Mutating a minibinder against a putative sensory transduction regulator

The target is a putative sensory transduction regulator from Actinomycetota.

Target sequence: MSADVVRDYLTANEIEFDELNPGVFSVSLPGEKKLQIAVRLDVGAHALGIHAFVCRKPDENHERVYRWLLERNLRLYGVAFAVDQLGDIYLDGRLPLSAITDEELDRVIGSVLSYADDSFNQILELGFATSIRKEWEWRKLRGEPTANLEAFRGWLESGADPSPN

Starting minibinder: MSESKKEILEEYERAVRHNWPYLKKKKFKDKTIEEAVDLEKKKLKKIIEESETLEELYDAGKEFLGDVLEAEAFLLIYIVDKFE

Every structure here, and every gain, loss or tie in binding, is computed rather than measured.

What happens to binding if we go with H18→M + Y22→L + A71→Q in the binder? The parent, meaning the best design so far, is the starting sequence. In its first helix, H18 rests against target F53 and hydrogen-bonds to target D88 and Y90, while Y22 lies on target Q36. A71, in its third helix, grazes target K34 and Q36. Predicted binding gets weaker, and no reliable pose emerges. Methionine cannot replace histidine's hydrogen bonds, which may matter, but any of the three mutations could be responsible.

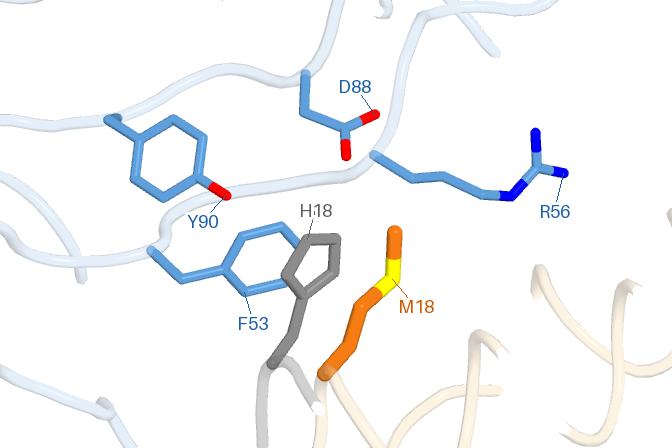
Binder H18→M beside target F53, R56, D88 and Y90, with the old side chain gray, the new one orange and target residues blue. Throughout, dashed lines are the polar contacts of just the one model drawn; a bond that most other predictions lack is treated as absent in the text.

Can we make E70→D without worrying about losing binding? E70, in the binder's third helix, only brushes target L35. Yes, binding is predicted to hold steady. The shorter aspartate keeps the charge and the same faint contact, so the target probably sees little difference. A tie, like a loss, leaves the parent in place.

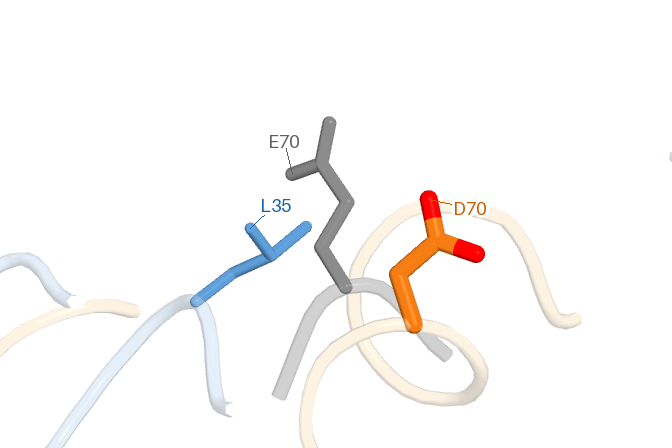
Binder E70→D beside target L35.

Which is expected to bind more tightly, the parent or R14→D + E70→L + F74→P? Binder R14, in the first helix, leans on target L86 and forms a salt bridge with target D88. E70 skims target L35, and the binder's loop residue F74 nestles among target L124, I132, L149 and F152. The prediction favors the parent, and the variant's placement is uncertain. Reversing a paired charge and taking a ring out of a hydrophobic patch are both plausible costs, which this step cannot separate.

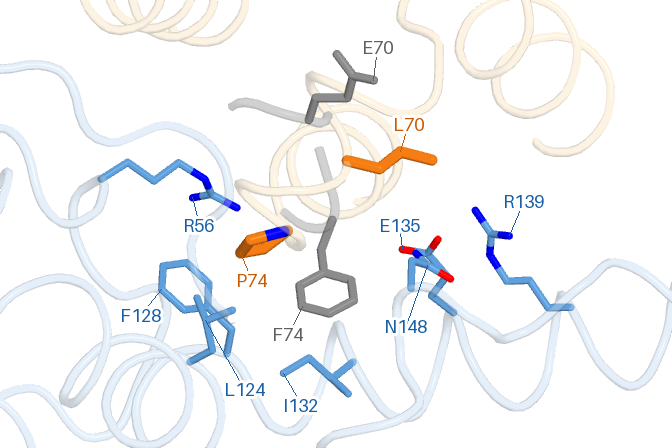
Binder F74→P and E70→L with target R56, L124, F128, I132 and E135.

Is complex formation favored or disfavored by R14→H alone, which replaces the arginine touching target L86 and D88? It is predicted to be disfavored. There is no dependable pose to inspect, but histidine is shorter and mostly uncharged at neutral pH, so it is probably a poor partner for that aspartate.

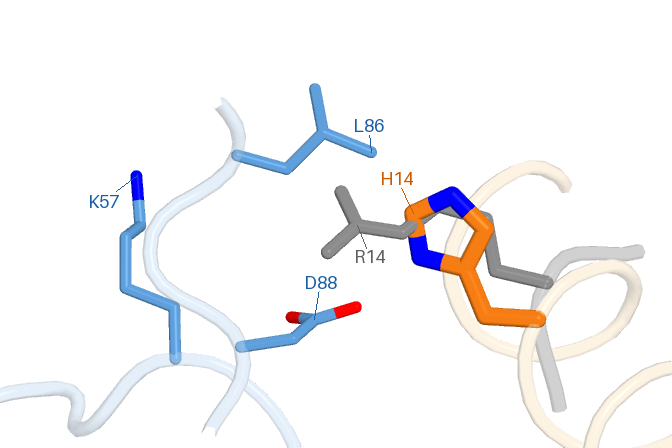
Binder R14→H near target K57, L86 and D88.

Does E55→W + D59→Q + Y78→K loosen the binder's hold? In its third helix, E55 lies against target W138, and both E55 and D59 form salt bridges with target R142. Y78, in its fourth helix, lightly touches target R56 and D59. Yes, the computed hold is reduced, and the bound arrangement is unclear. Removing both acidic partners of target R142 could explain it, though no single mutation can be blamed.

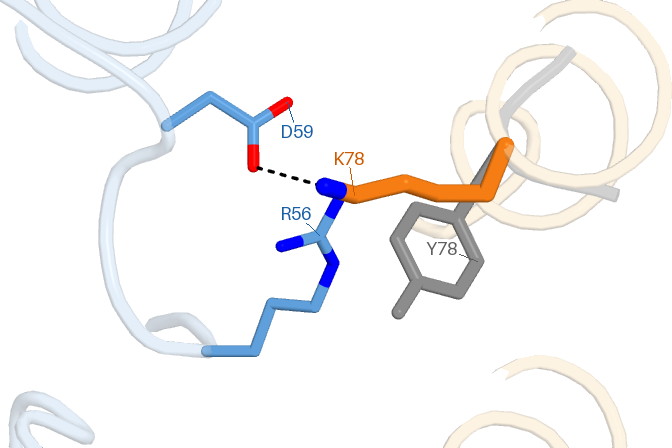
Binder Y78→K near target R56 and D59.

Suppose we need a binder at least as good as the parent. Does K62→I, which removes a third-helix salt bridge to target E144, clear that bar? Yes, it matches the parent in predicted binding, though it is not carried forward. I62 finds no lasting contact, while the backbone of binder I77 gains a hydrogen bond to target E135. The bridge seems dispensable, as charge pairs exposed to water often are.

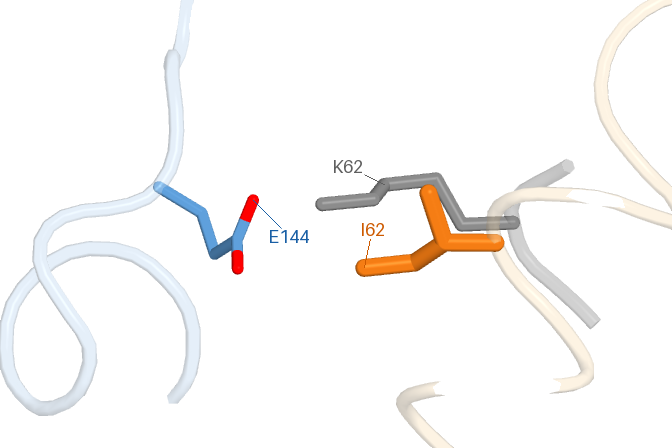
Binder K62→I beside target E144.

What happens if Y22→A takes away the ring that lies on target Q36? Very little: predicted binding is roughly unchanged, and the parent stays. Alanine still touches Q36. Elsewhere, binder A71 picks up target F120, and binder E72 loses target F53. A small side chain apparently suffices at position 22.

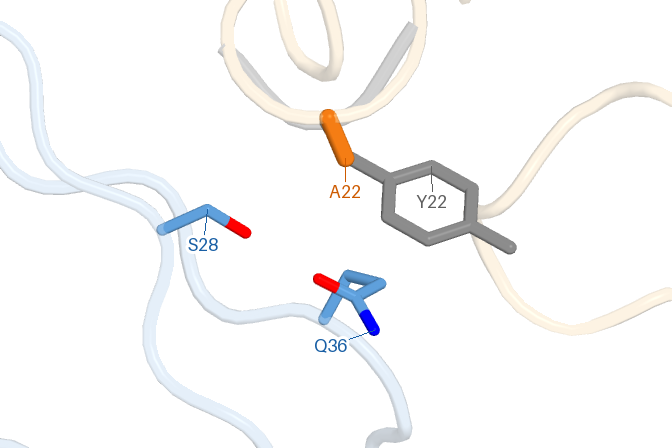
Binder Y22→A near target S28 and Q36.

Is E55→V a safe choice, given that the glutamate touches target W138 and pairs with target R142? Yes, binding is expected to stay level, so again the parent stands. Valine keeps the tryptophan contact without the salt bridge, and binder K25 gains a bridge to target E16. Either the charge at position 55 matters little or the new pair makes up for it.

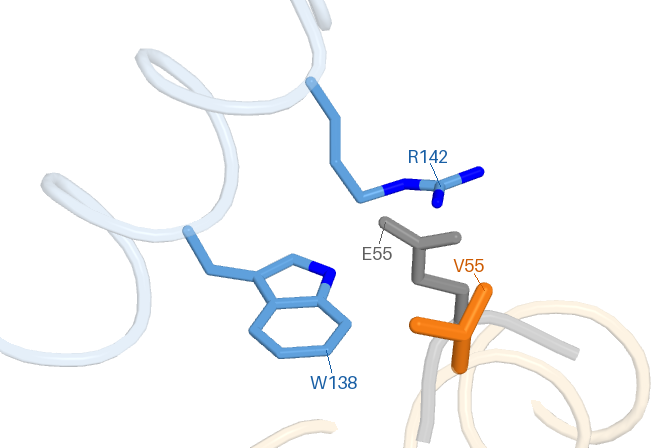
Binder E55→V beside target W138 and R142.

Now compare the parent with Y58→R, which replaces a third-helix tyrosine resting on target W138. Which has the tighter predicted binding? The parent does, by a wide margin, and the variant cannot be placed with confidence. Arginine gives up an aromatic ring and would bring positive charge near target R139 and R142, and either change could be costly.

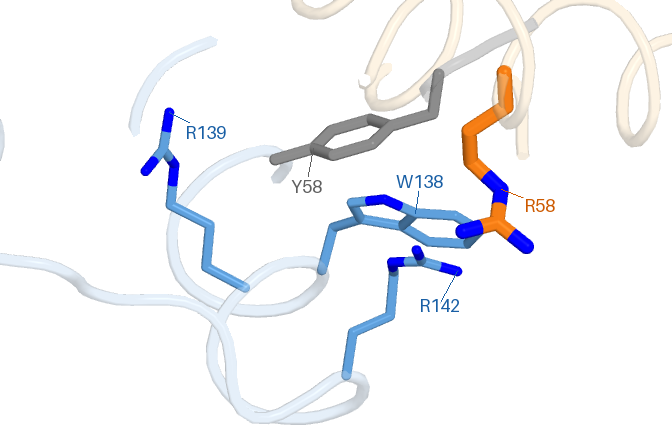
Binder Y58→R, laid onto the parent's pose, with target W138, R139 and R142.

Does D59→R help or hinder complex formation? The binder's aspartate pairs with target R142, but also sits close to the like charge of target E144. The mutation is predicted to hinder it, leaving no trustworthy pose. Turning attraction to R142 into repulsion probably costs more than any pairing with E144 could return.

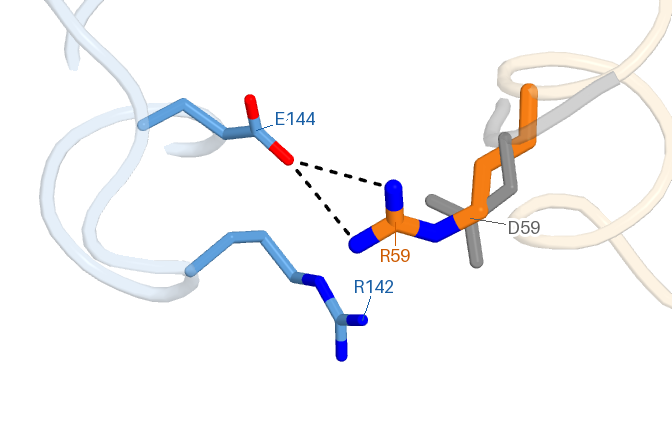
Binder D59→R near target R142 and E144.

May we ask whether R14→E, at the arginine that meets target L86 and D88, weakens the hold? It does in the prediction, and the geometry of the complex is unresolved. Glutamate would set one negative charge against another. Together with the histidine result, this suggests that target D88 wants a long, positively charged partner.

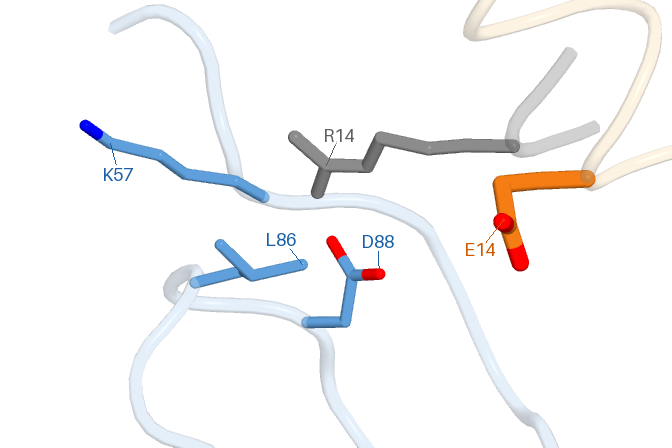
Binder R14→E near target K57, L86 and D88.

Does H18→N at least match the parent, whose histidine touches target F53 and hydrogen-bonds to target D88 and Y90? Yes, it surpasses the parent in predicted binding and takes its place. Asparagine keeps all those interactions. Binder K25 also gains a salt bridge to target E16, while binder E72 and A73 settle against target R56 and L124, respectively. The compact amide may satisfy the same polar partners while letting the surrounding surfaces fit more closely.

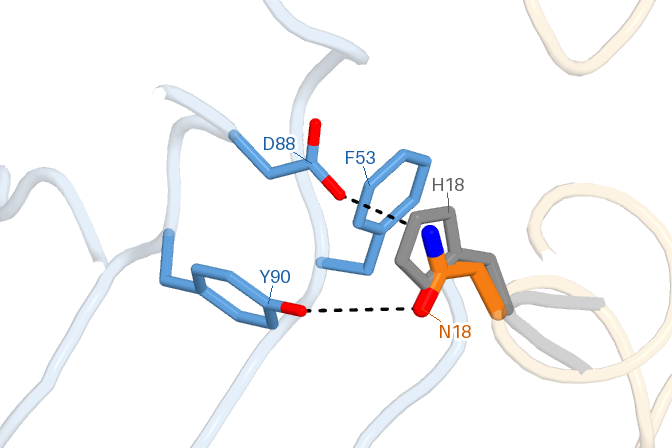
Binder H18→N among target F53, D88 and Y90.

What happens to binding when we add A73→P? This alanine, in a binder loop, touches target L124 and makes a backbone hydrogen bond to target R56. Predicted binding improves, so the parent now carries N18 and P73. Proline trades those contacts for one with target F120. Binder E70 comes to rest on target L35, and binder Y58 on target R142 and E144, although Y58 loses a hydrogen bond to target E135 and binder E72 no longer lies against target R56. Proline restricts the backbone, and may steady the loop in a shape that suits this hydrophobic patch.

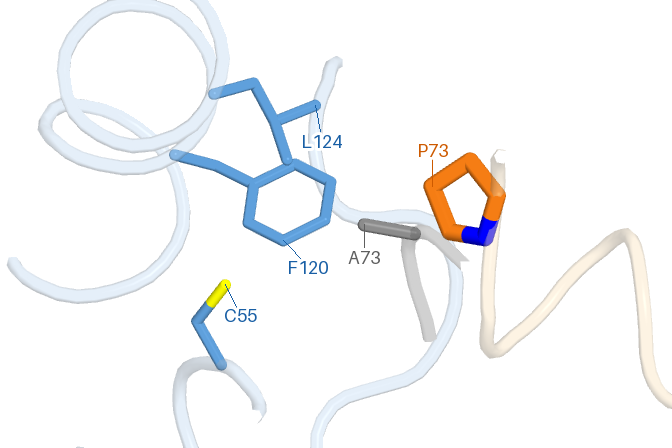
Binder A73→P near target C55, F120 and L124.

Can we make Y58→F without losing binding? The tyrosine now lies against target W138, R142 and E144, and hydrogen-bonds to E144. No, predicted binding drops sharply, with no convincing pose. Phenylalanine lacks only the hydroxyl, so the lost hydrogen bond is a natural suspect, but that inference applies only with this parent's neighboring residues.

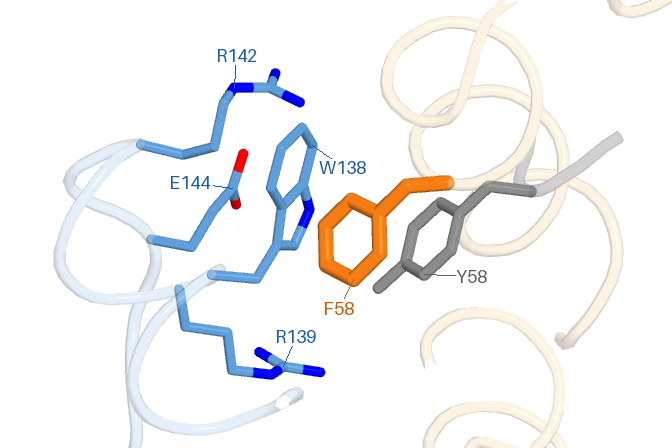
Binder Y58→F with target W138, R139, R142 and E144.

Which comes out ahead, the parent or Y22→N + D59→S + I77→D? Binder Y22 touches target Q36, binder D59 pairs with target R142, and I77, in the binder's fourth helix, sits against target S131, K134 and E135. The parent is predicted to bind more tightly. N22 keeps its contact and adds a hydrogen bond to target S28, but S59 has no steady partner and D77 lies near the like charge of target E135. Among other shifts, binder Y58 loses its contact with target R142 and its hydrogen bond to target E144. The lost salt bridge and new repulsion are likely costs, in unknown shares.

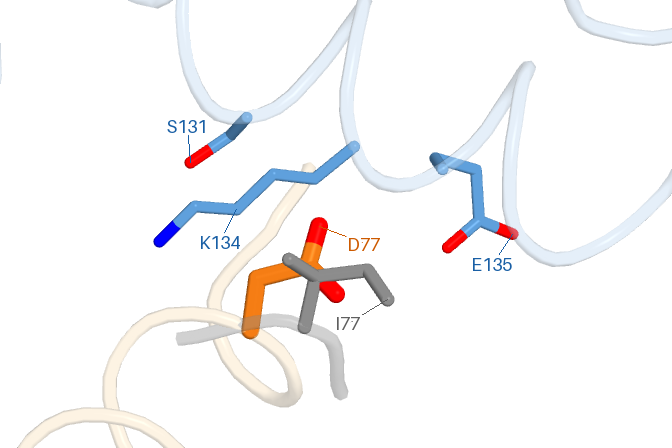
Binder I77→D beside target S131, K134 and E135.

Is the complex favored or disfavored by R14→K + N19→F + K62→D? Binder R14 meets target L86 and D88, binder N19 just reaches target Q36, A38 and F53, and binder K62 pairs with target E144. It is strongly disfavored in the prediction, and no clear pose results. Lysine may not reproduce arginine's geometry, phenylalanine may crowd the first helix's contact surface, and aspartate may repel E144. This step cannot tell those explanations apart.

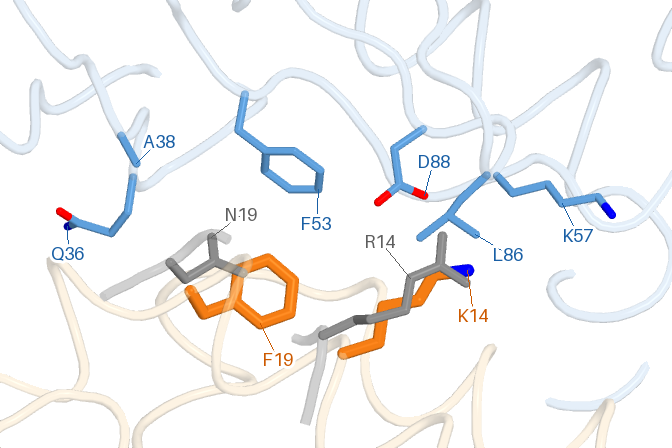
Binder R14→K and N19→F, laid onto the parent's pose, with target Q36, A38, F53, K57, L86 and D88.

Does L54→K + Y58→F + K62→L reduce the hold on the target? Along the binder's third helix, L54 grazes target W138, Y58 lies against target W138, R142 and E144, and E144 takes both a hydrogen bond from Y58 and a salt bridge from K62. No, the predicted hold becomes firmer, and all three mutations are kept. K54 rests on target W138, F58 on target W138 and R142, and L62 on target E144. Binder N19 gains a hydrogen bond to target Q36, and binder E55 settles against target W138 and R142.

The same Y58→F that was so costly alone is thus accommodated in company. Perhaps the new neighbors let this helix rely on nonpolar packing, including lysine's long carbon chain, in place of polar links to target E144. Neither neighbor is tried alone, so the credit goes to the combination.

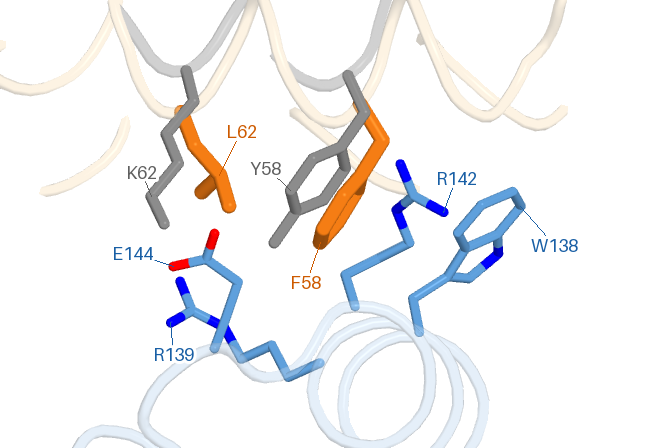
Binder Y58→F and K62→L with target W138, R139, R142 and E144.

The best design overall carries H18→N + L54→K + Y58→F + K62→L + A73→P, and is predicted to bind far better than the start, with a confidently modelled interface.

Final sequence: MSESKKEILEEYERAVRNNWPYLKKKKFKDKTIEEAVDLEKKKLKKIIEESETKEELFDAGLEFLGDVLEAEPFLLIYIVDKFE

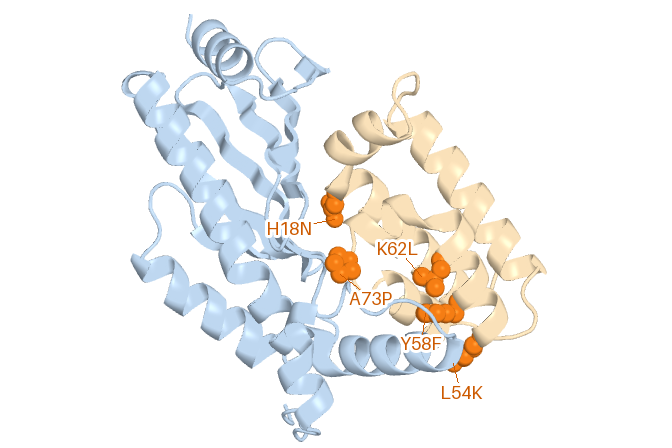
The whole final complex, with the target pale blue, the binder pale orange and the side chains that differ from the start as orange spheres.

So what does this target want from a binder? On the binder's first helix, the predictions favor arginine at 14 to pair with target D88, and a compact hydrogen-bonding residue, asparagine, at 18 for target D88 and Y90. In the binder's loop they favor proline at 73, against target F120. The best design also keeps F74 in the hydrophobic patch around target L124, I132 and L149, and I77 against the helix bearing target E135, though both are changed only alongside other mutations.

On the binder's third helix, the predictions favor aspartate at 59 for target R142 and an aromatic ring at 58 against target W138: tyrosine, or phenylalanine when K54 and L62 accompany it. Binder positions 22, 55, 62 and 70 each tolerate the single mutation tried. The predictions argue against acids or histidine at 14, arginine at 58 or 59 and, less certainly, an acid at 77. They also warn against judging a mutation apart from its neighbors.